Scientist: What is the starting design, and how does it sit? The target is an AraC-type arabinose-binding/dimerisation domain-containing protein from Enterococcus.

Target sequence: MPSYCQIISSALPLSLESIGNDWIQKTIERPNGYPLYHWVQTTSGEGEILIEGQTITLSEGQGILIPPHMPHSYKSIDSWHTCFATFNGTIQERIPKILGTDQWVLGENTTKFSYTQWIEETLEKYESHQINSLTTSKDVYSFLQQLSFGNVRTPMKIA

Starting binder: MKITIDKEKGTIILEVNGKRFTFIRFNGKLIFKPYDFSDITPDEVRQLGRLARQIPDEKTREEIIELLERSLRRFGADEYIKYLKQ

A model of the two together, with the target as the first chain:
Amino acid sequence: MPSYCQIISSALPLSLESIGNDWIQKTIERPNGYPLYHWVQTTSGEGEILIEGQTITLSEGQGILIPPHMPHSYKSIDSWHTCFATFNGTIQERIPKILGTDQWVLGENTTKFSYTQWIEETLEKYESHQINSLTTSKDVYSFLQQLSFGNVRTPMKIA
Amino acid sequence: MKITIDKEKGTIILEVNGKRFTFIRFNGKLIFKPYDFSDITPDEVRQLGRLARQIPDEKTREEIIELLERSLRRFGADEYIKYLKQ
């Protein structure tokens, strides 16, 4: 279950705090949200996100990006394993414009872009000692850009 | 509870109640390999804080405390952050 966490840079447009894969996801309560953007995506099993009075099921391949400070909780339904990333940066007030919403965003892998592969490639850079703050800032922007392509009003519509 | 510092590998390991918390310095950045904090206890958090305060380098000590605080927040244990300082 590879994962890494580091202190976020205050000088870069985007900076990655934590990233992980194949994580055994337990129930977590976050009544005050989390201070950074965070992506969680089901890699196997199934979980639920309770957010904004709604229950959102995350089946295999489905993920959610949750904005800072938005209250939510995770609930493991069936042997829930996830991959995840947390990030922010100096452009944090512009991220809603990039996404086209200030709400949570659903996503899943497509033939054009795989969020799980993005996480796997980034983890490999940590494990091979090739991680670089400038490159990572660019890579997080690419992650956001891909989510903006699928951002629609309905939570179930993903590009 | 136990602290292990390997200056050659740039690793620091905090052990509390059989749980291992590993920090690695790479390219000037301190990288924390997170442990599942969802079942951590207040006493375990106190022990982590006490171990971290044994680290001689002030910058590294401050970074480890910050990484532990952020991890507690990620696992929904914000209220336990005060125990790091006890």

Colleague: It is an 86-residue minibinder. Its fourth strand pairs with a target strand through a backbone hydrogen bond from F32 to target C5. Nearby, binder I31 rests on target Y4, Q6 and Y126, and binder F26 on target H129 and I131. The binder's second helix runs from target I7 past E17 to Y34 and W23. All structures and outcomes here are computed, not measured in an assay.

Scientist: What would you expect L67→Y to do to binding?

Colleague: Probably weaken it greatly. Binder L67, on the second helix, lies against target C5, Q6 and I7. With tyrosine, the binder has no reliable placement, which suggests that a large ring fits poorly beside the paired strands.

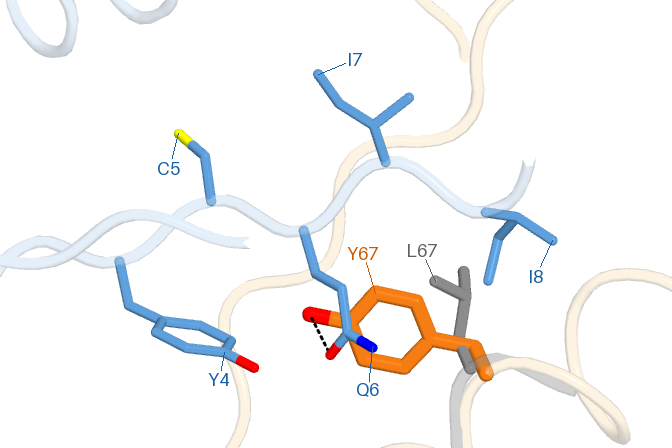
L67→Y near target residues Y4 to I8, with the old side chain gray, the new one orange and the target blue. Each close-up shows one of several predicted models, with close polar atoms joined by dashes; only those that persist from model to model count as bonds in the text.

Scientist: Explain what L67→N does.

Colleague: It is predicted to impair binding severely, leaving the pose uncertain. Asparagine is close to leucine in size but polar, so the site probably needs a nonpolar surface as well as a suitable shape.

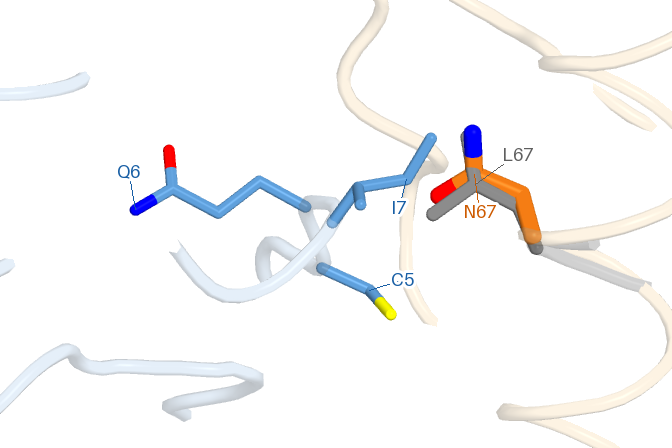
L67→N laid onto the earlier pose, beside target C5, Q6 and I7.

Scientist: How does G76→R compare with the running best?

Colleague: It probably underperforms by a wide margin. Binder G76, in the loop after the second helix, only grazes target I28 and E29, yet the arginine variant finds no dependable pose. The loop may need glycine's small size or backbone freedom.

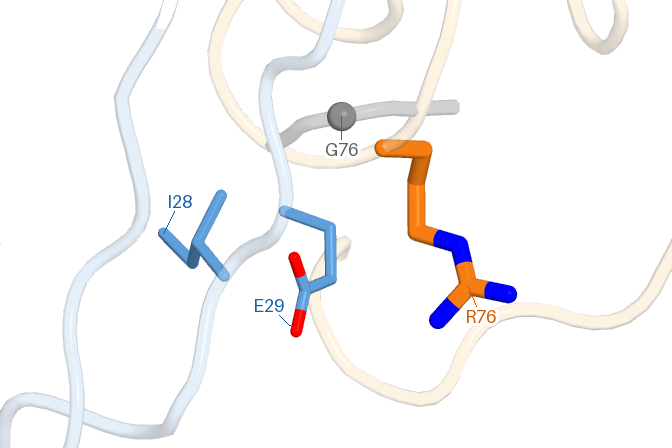
G76→R laid onto the earlier pose, beside target I28 and E29.

Scientist: Would E66→Q + L67→F + F75→Y be preferred?

Colleague: No, the running best is predicted to bind far better. Binder E66 and L67 both touch target I7, while binder F75 meets target W23. The variant cannot be placed reliably, and this step alone cannot say which substitution is responsible.

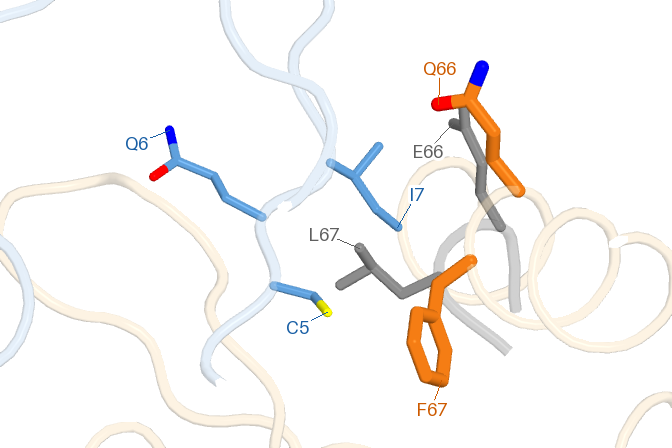
L67→F and E66→Q with target C5, Q6 and I7.

Scientist: What do you expect from F32→V?

Colleague: Probably weaker binding. Valine keeps the backbone hydrogen bond to target C5 but loses the ring's packing there. Binder R74 also loses its contact with target C5 and its salt bridge to target E17, and binder P34 leaves target S3. New contacts from binder N27 and Y35 apparently do not compensate.

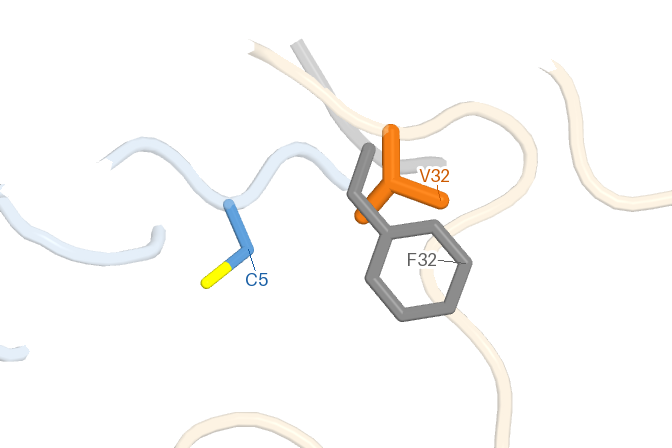
F32→V beside target C5.

Scientist: Explain the effect of Y35→K + R70→K + R73→L.

Colleague: It sharply impairs predicted binding, and no trustworthy pose emerges. Originally, binder R70 forms a salt bridge with target E17, binder R73 leans on target Y34, and binder Y35 brushes target W23. Lysine keeps arginine's charge with less reach, which might matter at position 70, but the substitutions cannot be separated.

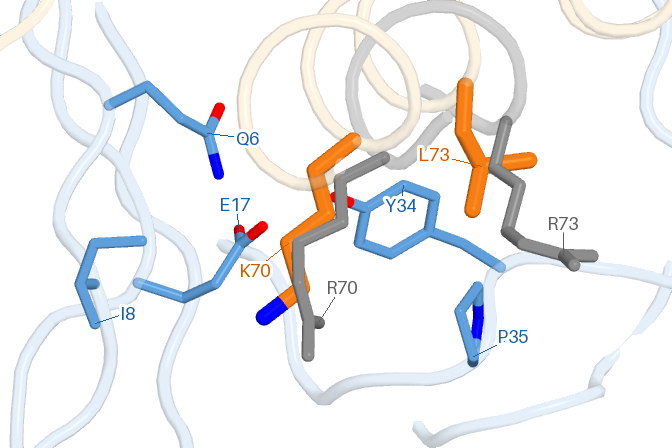
R70→K and R73→L with target Q6, I8, E17, Y34 and P35.

Scientist: Evaluate F32→Y + S38→A + F75→S against the running best.

Colleague: It probably underperforms. Binder Y32 preserves the contacts with target C5, and binder A38 now touches target K26. Serine at 75, however, gives up the packing on target W23, and binder R74 loses its hydrogen bond to target Y34. Losing the aromatic contact is a plausible cause, though not an isolated one.

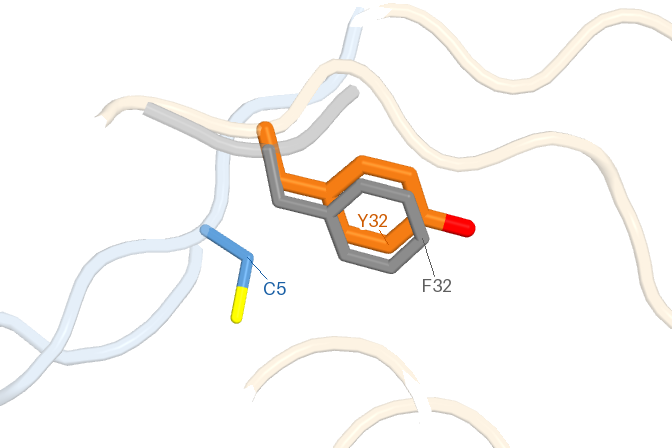
F32→Y beside target C5.

Scientist: Would P34→A + D39→P + R74→D engage the target better?

Colleague: No, the running best is far ahead in the predictions. Binder P34 touches target S3, while binder D39 has no steady partner. Binder R74 lies against target C5, S18 and Y34 and pairs with target E17. Aspartate there could repel that glutamate, but the variant's pose is unresolved and the loop substitutions may contribute.

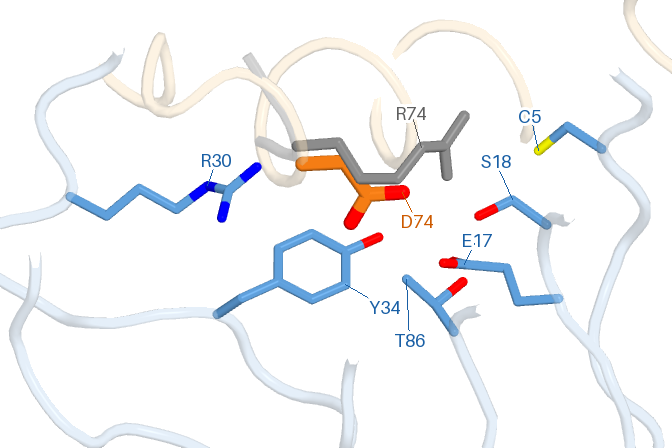
R74→D laid onto the earlier pose, among target C5, E17, S18, R30, Y34 and T86.

Scientist: What should L67→F do by itself?

Colleague: Probably weaken binding greatly. Leucine's fit against target C5, Q6 and I7 gives way to an uncertain pose. This substitution could therefore account for the earlier result with E66→Q and F75→Y, and it suggests that a ring is troublesome even without tyrosine's hydroxyl.

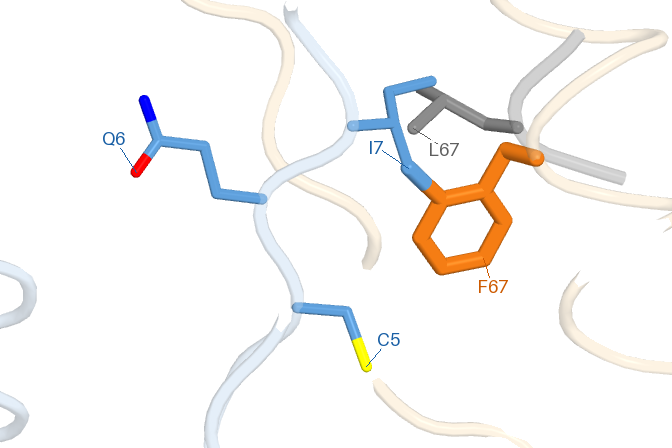
L67→F with target C5, Q6 and I7.

Scientist: Explain what A77→K does to binding.

Colleague: It impairs computed binding severely, with no settled placement. Binder A77 sits in a loop and makes no steady contact with the target, so the contacts do not explain this result.

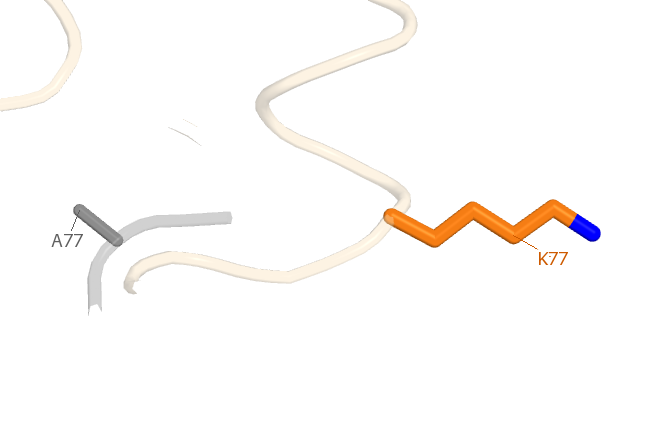
A77→K laid onto the earlier pose, with no target residue close enough to draw.

Scientist: How does R74→E measure up?

Colleague: It probably falls far below the running best, and its pose is unreliable. A negative charge replaces the arginine that pairs with target E17. Repulsion is a reasonable inference, consistent with the aspartate variant.

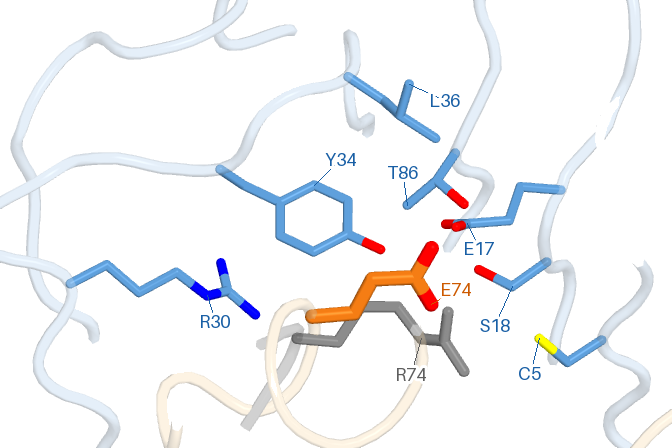
R74→E laid onto the earlier pose, among target residues including E17, S18, R30 and Y34.

Scientist: Would G76→S be preferred over the running best?

Colleague: No, the running best, still the starting design, is expected to bind far better. Even a small side chain near target I28 and E29 leaves the docking uncertain. Taken with arginine, this hints that the loop adopts a backbone shape suited to glycine.

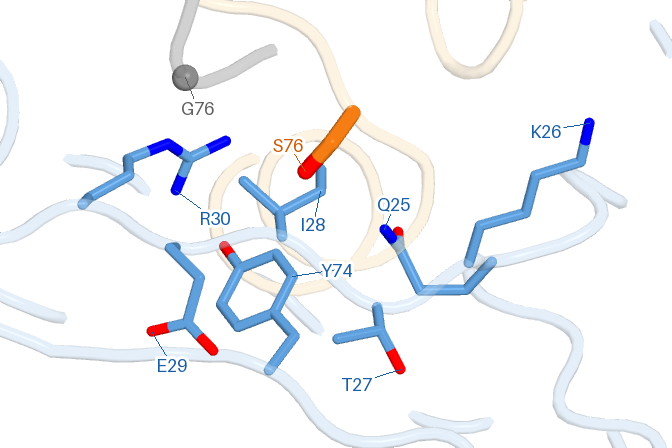
G76→S laid onto the earlier pose, near target Q25 to R30 and Y74.

Scientist: What would you expect R74→V to do?

Colleague: Probably strengthen binding greatly, and it becomes the running best. Valine gives up the salt bridge to target E17, the hydrogen bond to target Y34 and the contact with target C5. It still lies against target S18 and Y34, keeps its backbone hydrogen bond to target R30, and newly touches target F84. Neighbouring binder R73 gains a backbone hydrogen bond to target R30 and packing on target P35. A compact nonpolar side chain seems to suit this partly aromatic site better than either charge.

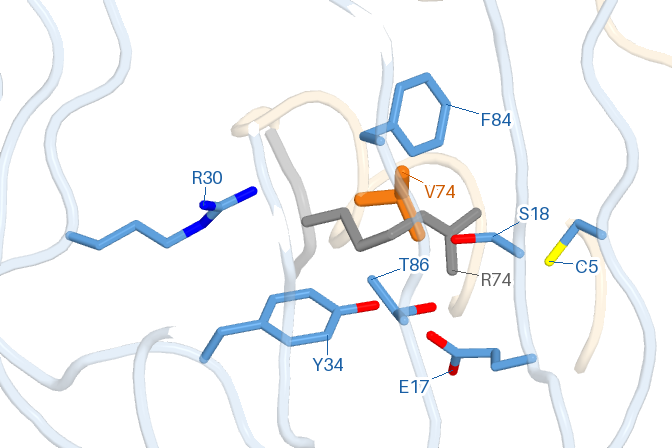
R74→V among target C5, E17, S18, R30, Y34, F84 and T86.

Scientist: With V74 in the binder, explain what F26→I + F32→S + Y35→D does.

Colleague: It enhances predicted binding, and all three substitutions are carried forward. Binder I26 still covers target H129 and I131. Binder S32 keeps the strand pairing and adds a side-chain hydrogen bond to the backbone of target C5, which valine could not offer. Binder D35 touches target M1 and bonds through its backbone to target S3. Binder K29 also gains a hydrogen bond to the backbone of target I7, and binder R70 settles against that residue. Better bonding along the strand may explain the gain, but no single substitution can be credited.

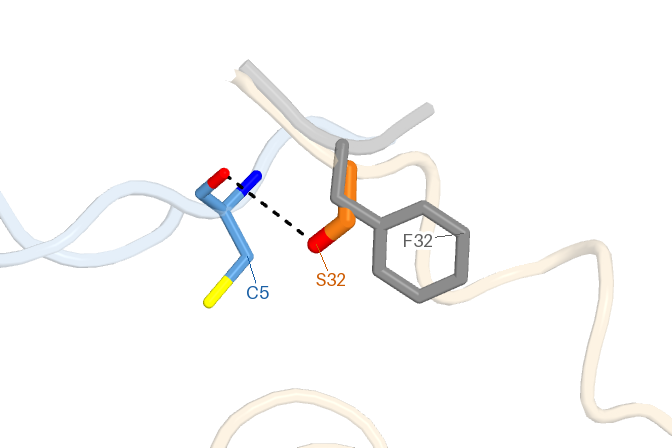
F32→S beside target C5.

Scientist: Evaluate L67→F + R73→Y + F75→Q against this running best.

Colleague: It probably underperforms badly. Each new residue keeps its predecessor's partners, but binder N27 and S32 lose their hydrogen bonds to the backbones of target I131 and C5, and binder R70 leaves target I7. L67→F is a suspect, given its effect alone on the starting design.

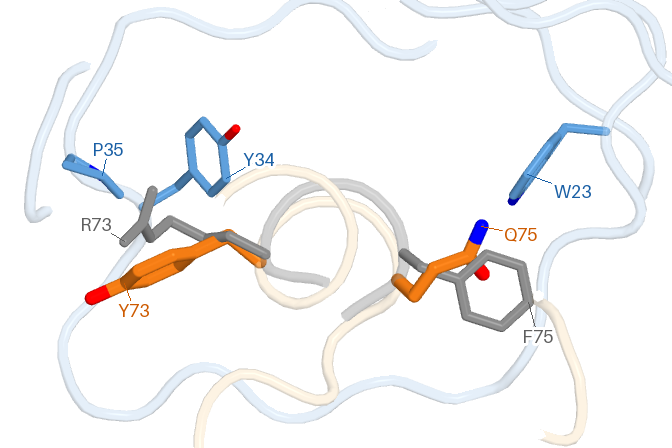
R73→Y and F75→Q with target W23, Y34 and P35.

Scientist: Would I24→P + S32→A + R73→E be preferred?

Colleague: No, the running best is modelled to bind better. Alanine lacks the hydroxyl that bonds to target C5. Proline loses a glancing contact with target H129 and may disturb the binder's third strand. Binder E73 retains arginine's contacts, while binder R70 trades packing on target I7 for a hydrogen bond to target Y34. Gains at target Q6 and K26 apparently fall short.

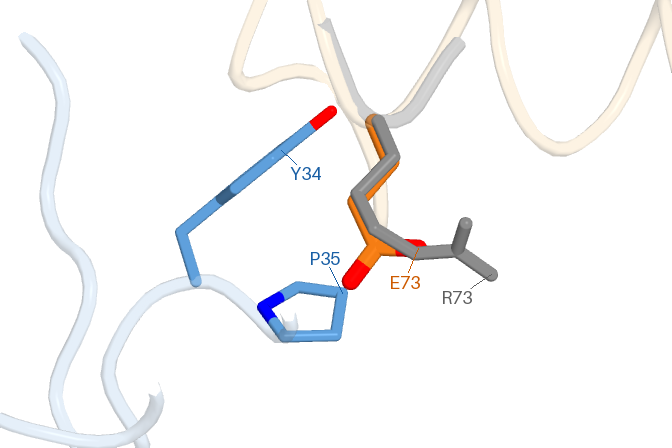
R73→E beside target Y34 and P35.

Scientist: What do you expect of K33→Y + E63→D + R73→I?

Colleague: Probably much weaker binding. The local contacts persist: binder Y33 on target Y4, binder D63 on target I7, and binder I73 with target R30, Y34 and P35. Yet the side chains of binder K29 and S32 lose their bonds to the target backbone, and binder R70 leaves target I7. The strand's fit may shift, though the cause is not isolated.

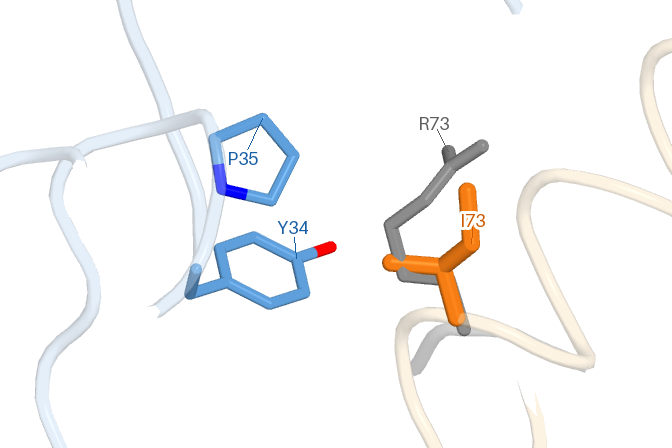
R73→I beside target Y34 and P35.

Scientist: Which design is best overall?

Colleague: The one carrying F26→I + F32→S + Y35→D + R74→V. It is predicted to bind far better than the start, with a confidently modelled interface.

Final binder: MKITIDKEKGTIILEVNGKRFTFIRINGKLISKPDDFSDITPDEVRQLGRLARQIPDEKTREEIIELLERSLRVFGADEYIKYLKQ

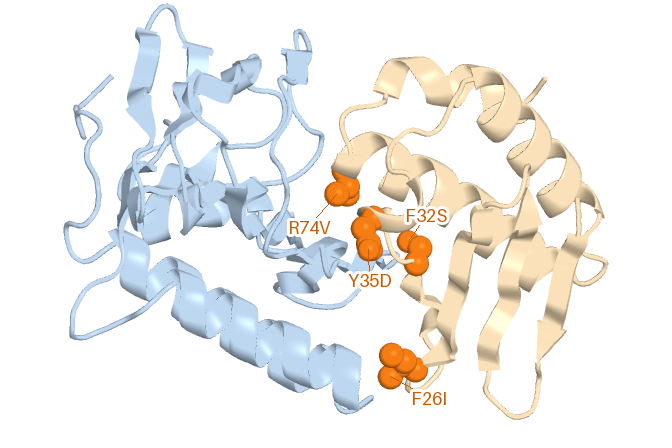
The final complex, with the target pale blue, the binder pale orange and the side chains that differ from the start as orange spheres.

Scientist: What does this target want from a binder?

Colleague: The predictions favor a strand paired at target C5, with further hydrogen bonds from binder K29, S32 and D35, and with nonpolar binder I26 and I31 covering target H129, I131, Y4 and Y126. The support for binder I26, S32 and D35 applies to them as a group.

On the binder's helix, they favor leucine at 67 against target Q6 and I7, and a compact nonpolar valine at 74 against target S18 and F84. The best design also keeps binder R70 paired with target E17, binder R73 on target Y34 and P35, and binder F75 on target W23, though none of these is varied alone.

They disfavor rings or asparagine at binder position 67, an acid at 74, valine at 32, replacing G76, and lysine at 77. Those last two positions hardly meet the target, so the loop after the helix deserves care even where contacts are sparse.